# Mutations in a minibinder against a DUF3800 domain-containing protein

The binder covers a surface of helix, strand and loop on a DUF3800 domain-containing protein from Chloroflexota. Arginines and lysines dominate this patch, alongside an aspartate and a methionine. The binder has 64 residues and meets the target with its second and third helices. All structures and effects described here are computed, and none has been confirmed by experiment.

Target sequence: MTLPYHFAFGDEAGDTGLKFDRGSSTSFVSAVLLTNDPDNLRAYVCDFRRSLSLRDTGELSFHRTPDRNRITFLQGLAHLNLGAYALIVDKQTLLPELRGLEKLAFYTTFFTALLLRLIPDELEQSTVILDEFGNKDTTIMALRQHLKRAYGGHIRPFVRRLTARRSRSEPALQAADMVAGAVFRYVTQGDARFYEIIEPHTRLWKWTGNEKPPG

Starting binder sequence: MIELNGDQERALQAFLRALVANDDAPPGELGSLARRYSNDDEEVQEVFLDALDDFLEERARRRR

A model of the two together, with the target as the first chain:
Amino acid sequence: MTLPYHFAFGDEAGDTGLKFDRGSSTSFVSAVLLTNDPDNLRAYVCDFRRSLSLRDTGELSFHRTPDRNRITFLQGLAHLNLGAYALIVDKQTLLPELRGLEKLAFYTTFFTALLLRLIPDELEQSTVILDEFGNKDTTIMALRQHLKRAYGGHIRPFVRRLTARRSRSEPALQAADMVAGAVFRYVTQGDARFYEIIEPHTRLWKWTGNEKPPG
Amino acid sequence: MIELNGDQERALQAFLRALVANDDAPPGELGSLARRYSNDDEEVQEVFLDALDDFLEERARRRR
Repeated sequence: MTLPYHFAFGDEAGDTGLKFDRGSSTSFVSAVLLTNDPDNLRAYVCDFRRSLSLRDTGELSFHRTPDRNRITFLQGLAHLNLGAYALIVDKQTLLPELRGLEKLAFYTTFFTALLLRLIPDELEQSTVILDEFGNKDTTIMALRQHLKRAYGGHIRPFVRRLTARRSRSEPALQAADMVAGAVFRYVTQGDARFYEIIEPHTRLWKWTGNEKPPG
Repeated sequence: MIELNGDQERALQAFLRALVANDDAPPGELGSLARRYSNDDEEVQEVFLDALDDFLEERARRRR
């Protein structure tokens, strides 16, 4: 039995579109890194970025990171005391009411679904920091409303802070991006090279299509 | 739970008046007011957002 975490850093992978013949991804992934030592996670990311200054300038992201550096980063990440949790949504099997959700509603529905699976057993009295998605104030208010409906009252006893930051300003979100990318590459392409490195720290759930969305 | 200082208390009252003045605004717009009135202090902002949650719930009741 593990102690619950108090800090979550979240990102998504895949688009919310349903036009698979026009490039929409078949899956959507919401993911969080959970930790009780966010400063150690931030330091690791910053140290890793410094080691790459000759190759990269700016923030770390899975998409723009060469495979060799993805592997090295995830190997170091796997030595930290953290958990990785992701909800995988197969868009092709969604119920009609979920398939019709507009972009923001799609995102907030499935990120809330992930958070509600984690709170309170894995994540409690938490600071939840998400990468910006769309208009950040609109997105955060939508997430707060979902959580409030699920808890039947104020979110603060369960979630102490829910905020969005730019990943450029929050190194822990860059780690969340790397994890979301690794999971996404695995579930959409069968490419496990990156996911396998973090697999001992990671739990994946699939949206089954028979679950009601939160709130 | 943080304790607001005098300036932050005055900012909260100004924010609450702004909510009343903008009763028809969408939640995201009101959320941006919470961020601005809390001067981008995330702990203070959470206090303002809790108040906004209450305002939005009352607004939803009025519109049923």

Each trial mutates the running best, initially the starting binder, and is compared with it.

## Trial 1: S32I and L49Q

S32, in binder helix 2, rests against target D137, and L49, in helix 3, lies against target R144. Together, S32I and L49Q are expected to hurt badly, and the model finds no reliable binding pose. Isoleucine puts a nonpolar branch beside a carboxylate, while glutamine offers less nonpolar surface to the arginine's hydrocarbon stem. Either could be responsible.

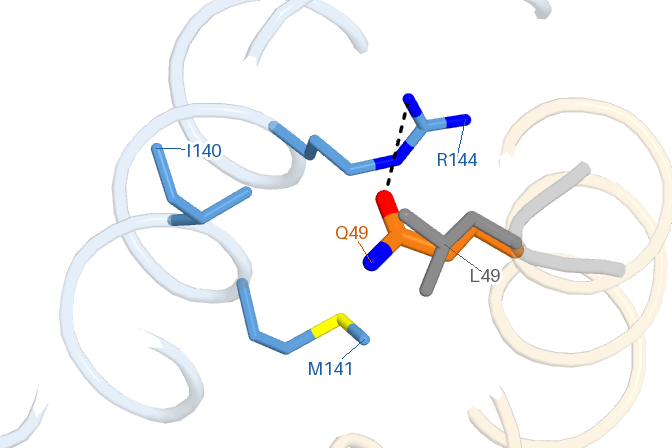
L49Q is shown near target I140, M141 and R144, with the old side chain gray, the new one orange and target residues blue. Only one of the repeated predictions is pictured each time, with dashes for its possible hydrogen bonds; the text goes by what most predictions agree on, which may be fewer bonds.

## Trial 2: R35Y

R35, in binder helix 2, forms a salt bridge with target D137 and leans against K136 despite their like charges. With R35Y, predicted affinity falls sharply. The tyrosine touches D137 but has no charge to pair with it, and the K136 contact disappears. Elsewhere, binder S32 shifts to a hydrogen bond with D137, D50 and D53 gain packing against target H154 and K148, and E42 leaves target T163. The lost salt bridge probably outweighs any relief from repulsion by K136.

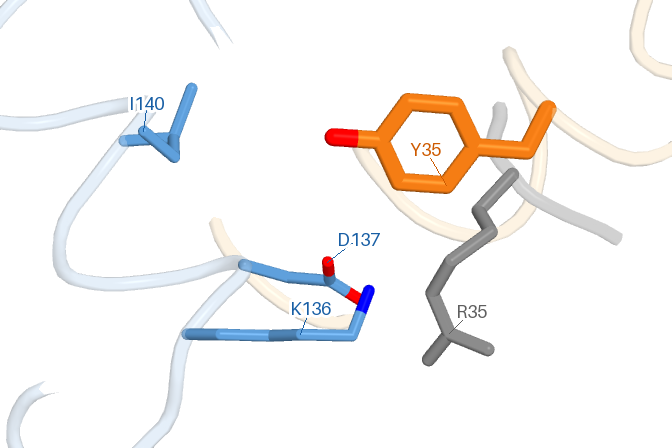
R35Y is shown with target K136, D137 and I140.

## Trial 3: E43D

E43, in binder helix 3, pairs with target R161, and E43D shortens it by one methylene. The mutation is computed to be favorable and is carried forward. D43 forms salt bridges with both R160 and R161, which suggests that the shorter side chain places its charge where the arginines can share it. Binder M1 also gains contact with target R156, and D53 gains a backbone hydrogen bond with target K148.

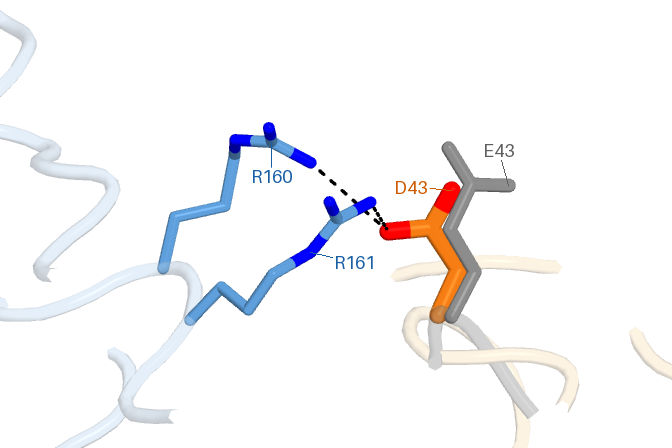
E43D is shown beside target R160 and R161.

## Trial 4: E42K and E57D

Both positions lie in binder helix 3. E42 sits against target R161 and forms salt bridges with it and R165, while E57 pairs with target K148. Combining E42K with E57D is computed to be highly unfavorable, leaving the binder without a dependable placement. The charge reversal is the likelier cause, since it points a lysine at arginines, but this trial cannot separate the mutations.

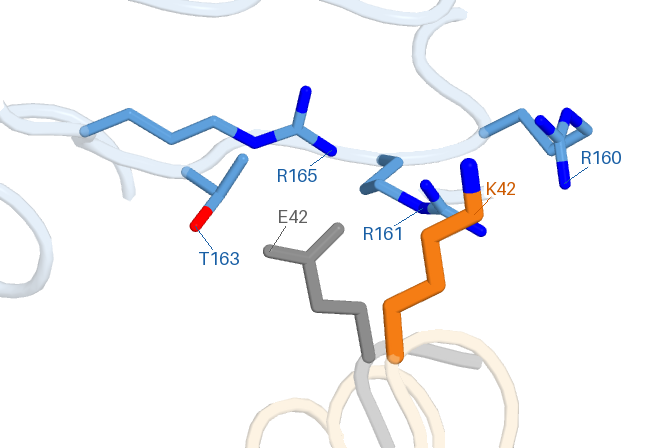
E42K, laid onto the earlier design's pose, is shown with target R160, R161, T163 and R165.

## Trial 5: L12F and E57D

L12, in binder helix 1, has no lasting contact with the target, and E57 forms the salt bridge with target K148. Predicted affinity rises with L12F and E57D, and both enter the running best. D57 keeps the salt bridge, F12 stays off the interface, and binder M1 loses its contact with target R156. These contacts do not explain the gain, and neither mutation can be credited alone. The tolerance of aspartate here does strengthen the case against E42K in trial 4.

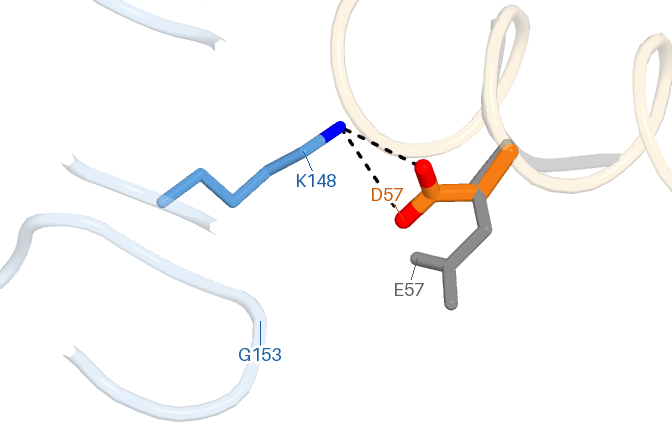
E57D is shown with target K148 and G153.

## Trial 6: P27R and D57S

P27, in binder helix 2, only grazes target M141, while D57 pairs with target K148. P27R with D57S is expected to hurt severely, and no convincing complex emerges. Serine cannot form the salt bridge, and arginine adds positive charge near an already basic surface. Removing the proline may also alter the start of helix 2. The individual contributions are unresolved.

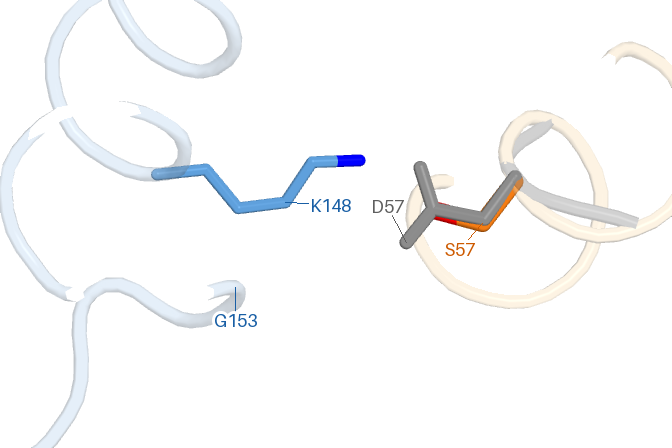
D57S, laid onto the earlier design's pose, is shown with target K148 and G153.

## Trial 7: S32D and D50Y

Binder S32 touches target D137. D50, in the middle of helix 3, forms salt bridges with target R144 and R156 and also lies against R156. S32D and D50Y bring a steep fall in predicted affinity, with the binder's position left uncertain. Both are plausible liabilities: D32 would face another carboxylate, and Y50 replaces a compact charge between arginines with a bulky neutral ring.

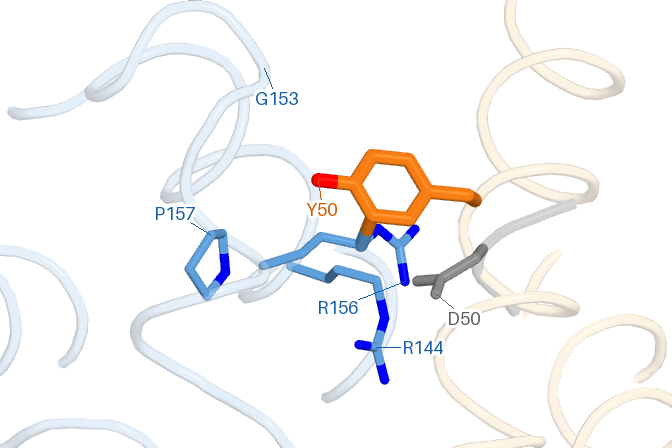
D50Y is shown among target R144, G153, R156 and P157.

## Trial 8: D57W

D57W places a tryptophan toward the end of binder helix 3, where the aspartate pairs with target K148. This mutation is computed to be unfavorable. The ring lies against K148, but the salt bridge is gone, and binder E46 loses its packing against target R156. Because glutamate and aspartate both pair with this lysine, the position appears to benefit more from negative charge than from added surface.

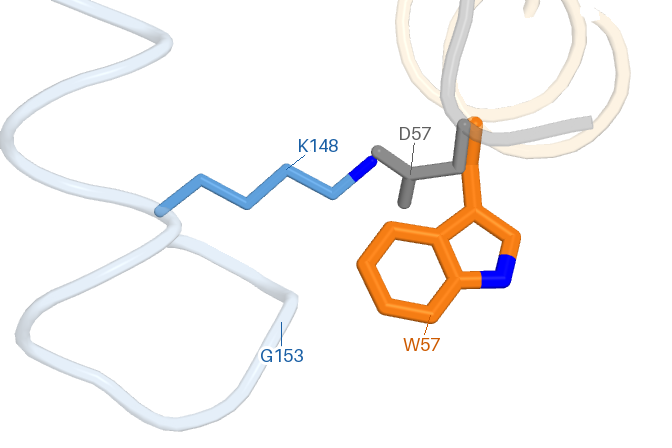
D57W is shown with target K148 and G153.

## Trial 9: L16K and P26S

Neither L16, in binder helix 1, nor P26, in the loop before helix 2, makes persistent contact with the target. L16K and P26S together are expected to help, and both are kept. The new residues also stay clear of the target, so contacts offer no explanation. An effect on the binder's own fold or loop geometry is possible, but cannot be assigned to either mutation.

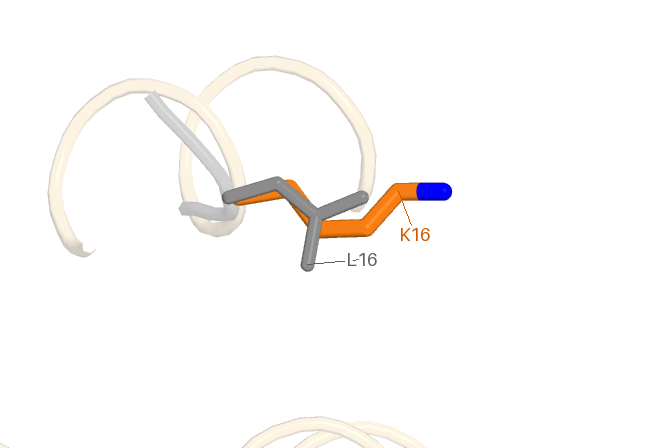
L16K is shown, with no target residue close enough to be drawn.

## Trial 10: L49W and D54T

In binder helix 3, L49 lies against target R144, and D54 only brushes target H154 in the running best. Predicted affinity falls a long way with L49W and D54T. W49 spreads across target I140, M141 and R144, T54 makes no steady contact, and binder S32 gains a hydrogen bond to target D137. Broader contact thus brings no net benefit in this pair. The large ring may disturb the fit around R144, or the loss of negative charge at position 54 may matter.

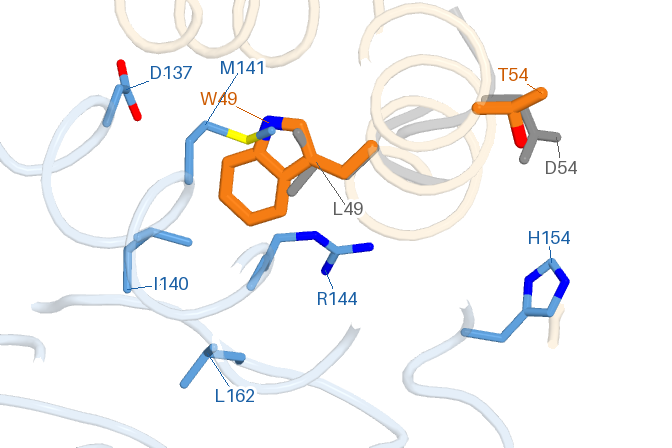
L49W and D54T are shown with target D137, I140, M141, R144, H154 and L162.

## Trial 11: D43Q and D53P

Binder D43 pairs with target R160 and R161. D53 forms a salt bridge with target R144 and meets K148 through packing and a backbone hydrogen bond. D43Q with D53P is computed to be strongly unfavorable and yields no trustworthy pose. Both mutations remove an acid that pairs with arginine. Proline also lacks the amide hydrogen needed within a helix, so it may distort helix 3.

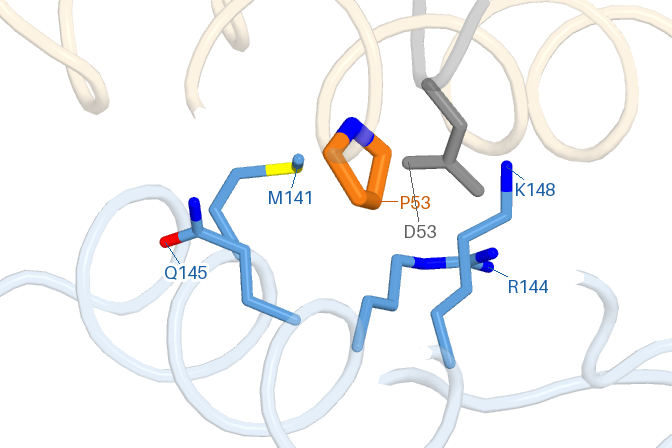
D53P is shown with target M141, R144, Q145 and K148.

## Trial 12: G31V and L49V

G31, in binder helix 2, makes only glancing contact with target D137 and M141, while L49 rests against R144. The combination of G31V and L49V is expected to hurt greatly, and the model cannot place the binder with confidence. Valine may be too large for the first site and too short for the second. Its branching near the backbone also suits helices poorly.

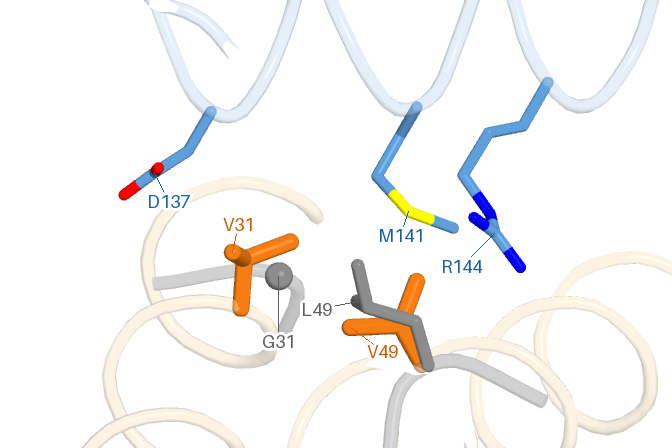
L49V and G31V are shown with target D137, M141 and R144.

## Trial 13: G31A

G31A adds only a methyl group where the binder's glycine skims target D137 and M141. Predicted affinity falls. A31 presses against both residues, and the other contacts are unchanged. Alanine usually stabilizes a helix relative to glycine, so crowding at the interface is a reasonable inference. That would also fit the result with the larger valine in trial 12.

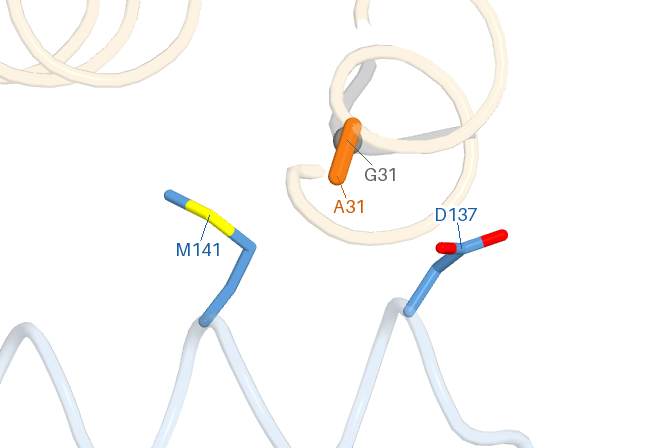
G31A is shown beside target D137 and M141.

## Trial 14: E46R and L49A

E46, in binder helix 3, forms salt bridges with target R144 and R156 and lies against R156 and R161. It also makes a backbone hydrogen bond with R156 and accepts a hydrogen bond from the backbone of target L162. Binder L49 contacts R144. E46R and L49A are computed to be very unfavorable, with no well-defined complex. Arginine at 46 would probably be repelled by its neighbors and could not accept the L162 hydrogen bond. Alanine at 49 may add to the loss by withdrawing packing.

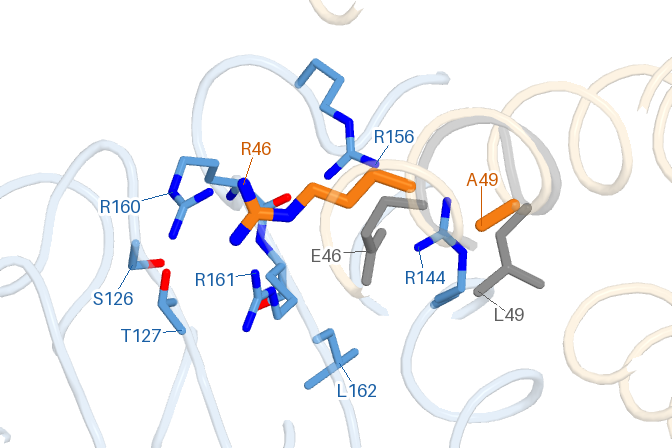
E46R and L49A, laid onto the earlier design's pose, are shown with target S126, T127, R144, R156, R160, R161 and L162.

## Trial 15: E42D and D53E

Binder E42 pairs with target R161 and R165 and rests against R161 and T163. Binder D53 pairs with target R144 and meets K148 through packing and a backbone hydrogen bond. Although E42D and D53E both preserve charge, predicted affinity falls heavily. Their salt bridges survive, but D42 no longer reaches T163, and E53 loses the hydrogen bond while gaining packing against R144. Binder E46 also loses its contacts with target R156, whereas D50 and D54 gain contact with H154. The altered lengths may shift helix 3 enough to weaken the network around E46, though which mutation does so is unknown.

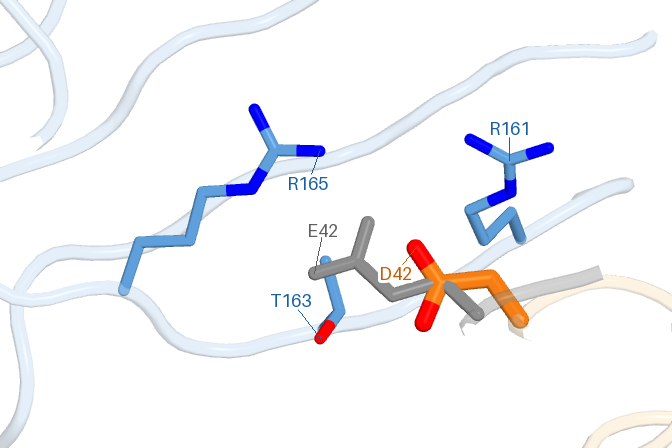
E42D is shown with target R161, T163 and R165.

## Trial 16: E42K and E46A

Binder E42 pairs with target R161 and R165, and E46, one turn along the helix, engages R144, R156, R161 and the L162 backbone. E42K with E46A is expected to hurt substantially, and no credible pose is found. Reversing one charge and deleting the next probably removes much of the attraction to the arginine cluster, in line with trials 4 and 14.

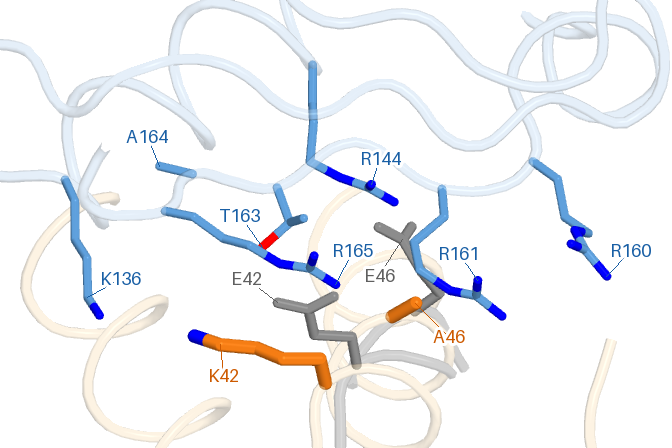
E46A and E42K are shown with target K136, R144, R160, R161, T163, A164 and R165.

## The final design and the target's preferences

The overall best is the design from trial 9, which carries L12F, L16K, P26S, E43D and E57D. Its predicted affinity is far higher than that of the starting binder, and its interface is modelled with confidence.

Final binder sequence: MIELNGDQERAFQAFKRALVANDDASPGELGSLARRYSNDDEDVQEVFLDALDDFLDERARRRR

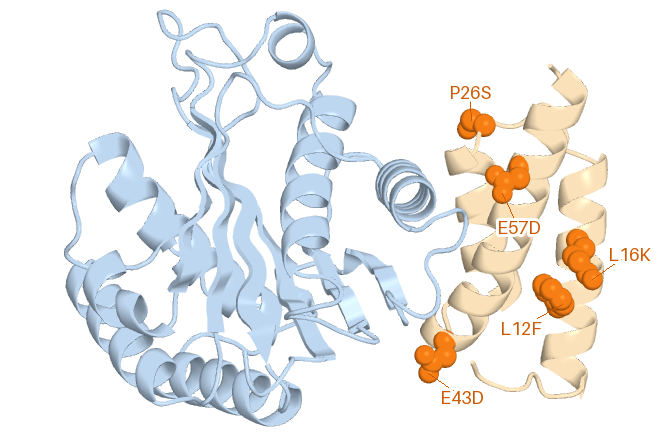
The whole final complex is shown with the target pale blue, the binder pale orange and the side chains that differ from the start as orange spheres.

The predictions favor an acidic face on binder helix 3. E42 and D43 serve target R160, R161 and R165, while E46, D50 and D53 surround R144 and R156, and D57 pairs with K148. Length appears to matter as well as charge: aspartate is preferred at 43, either acid is accommodated at 57, and E42 with D53 fares much better than the swapped pair.

Among these acids, binder L49 and L52 provide nonpolar contact with target R144 and M141. Leucine is the best-supported choice at 49, although every replacement came with a second mutation. On helix 2, the predictions favor arginine at 35 to pair with target D137, glycine at 31 and, less certainly, serine at 32. They argue against positive or neutral replacements for the interface acids, proline within helix 3, added bulk at 31, and aromatic rings in place of salt bridges.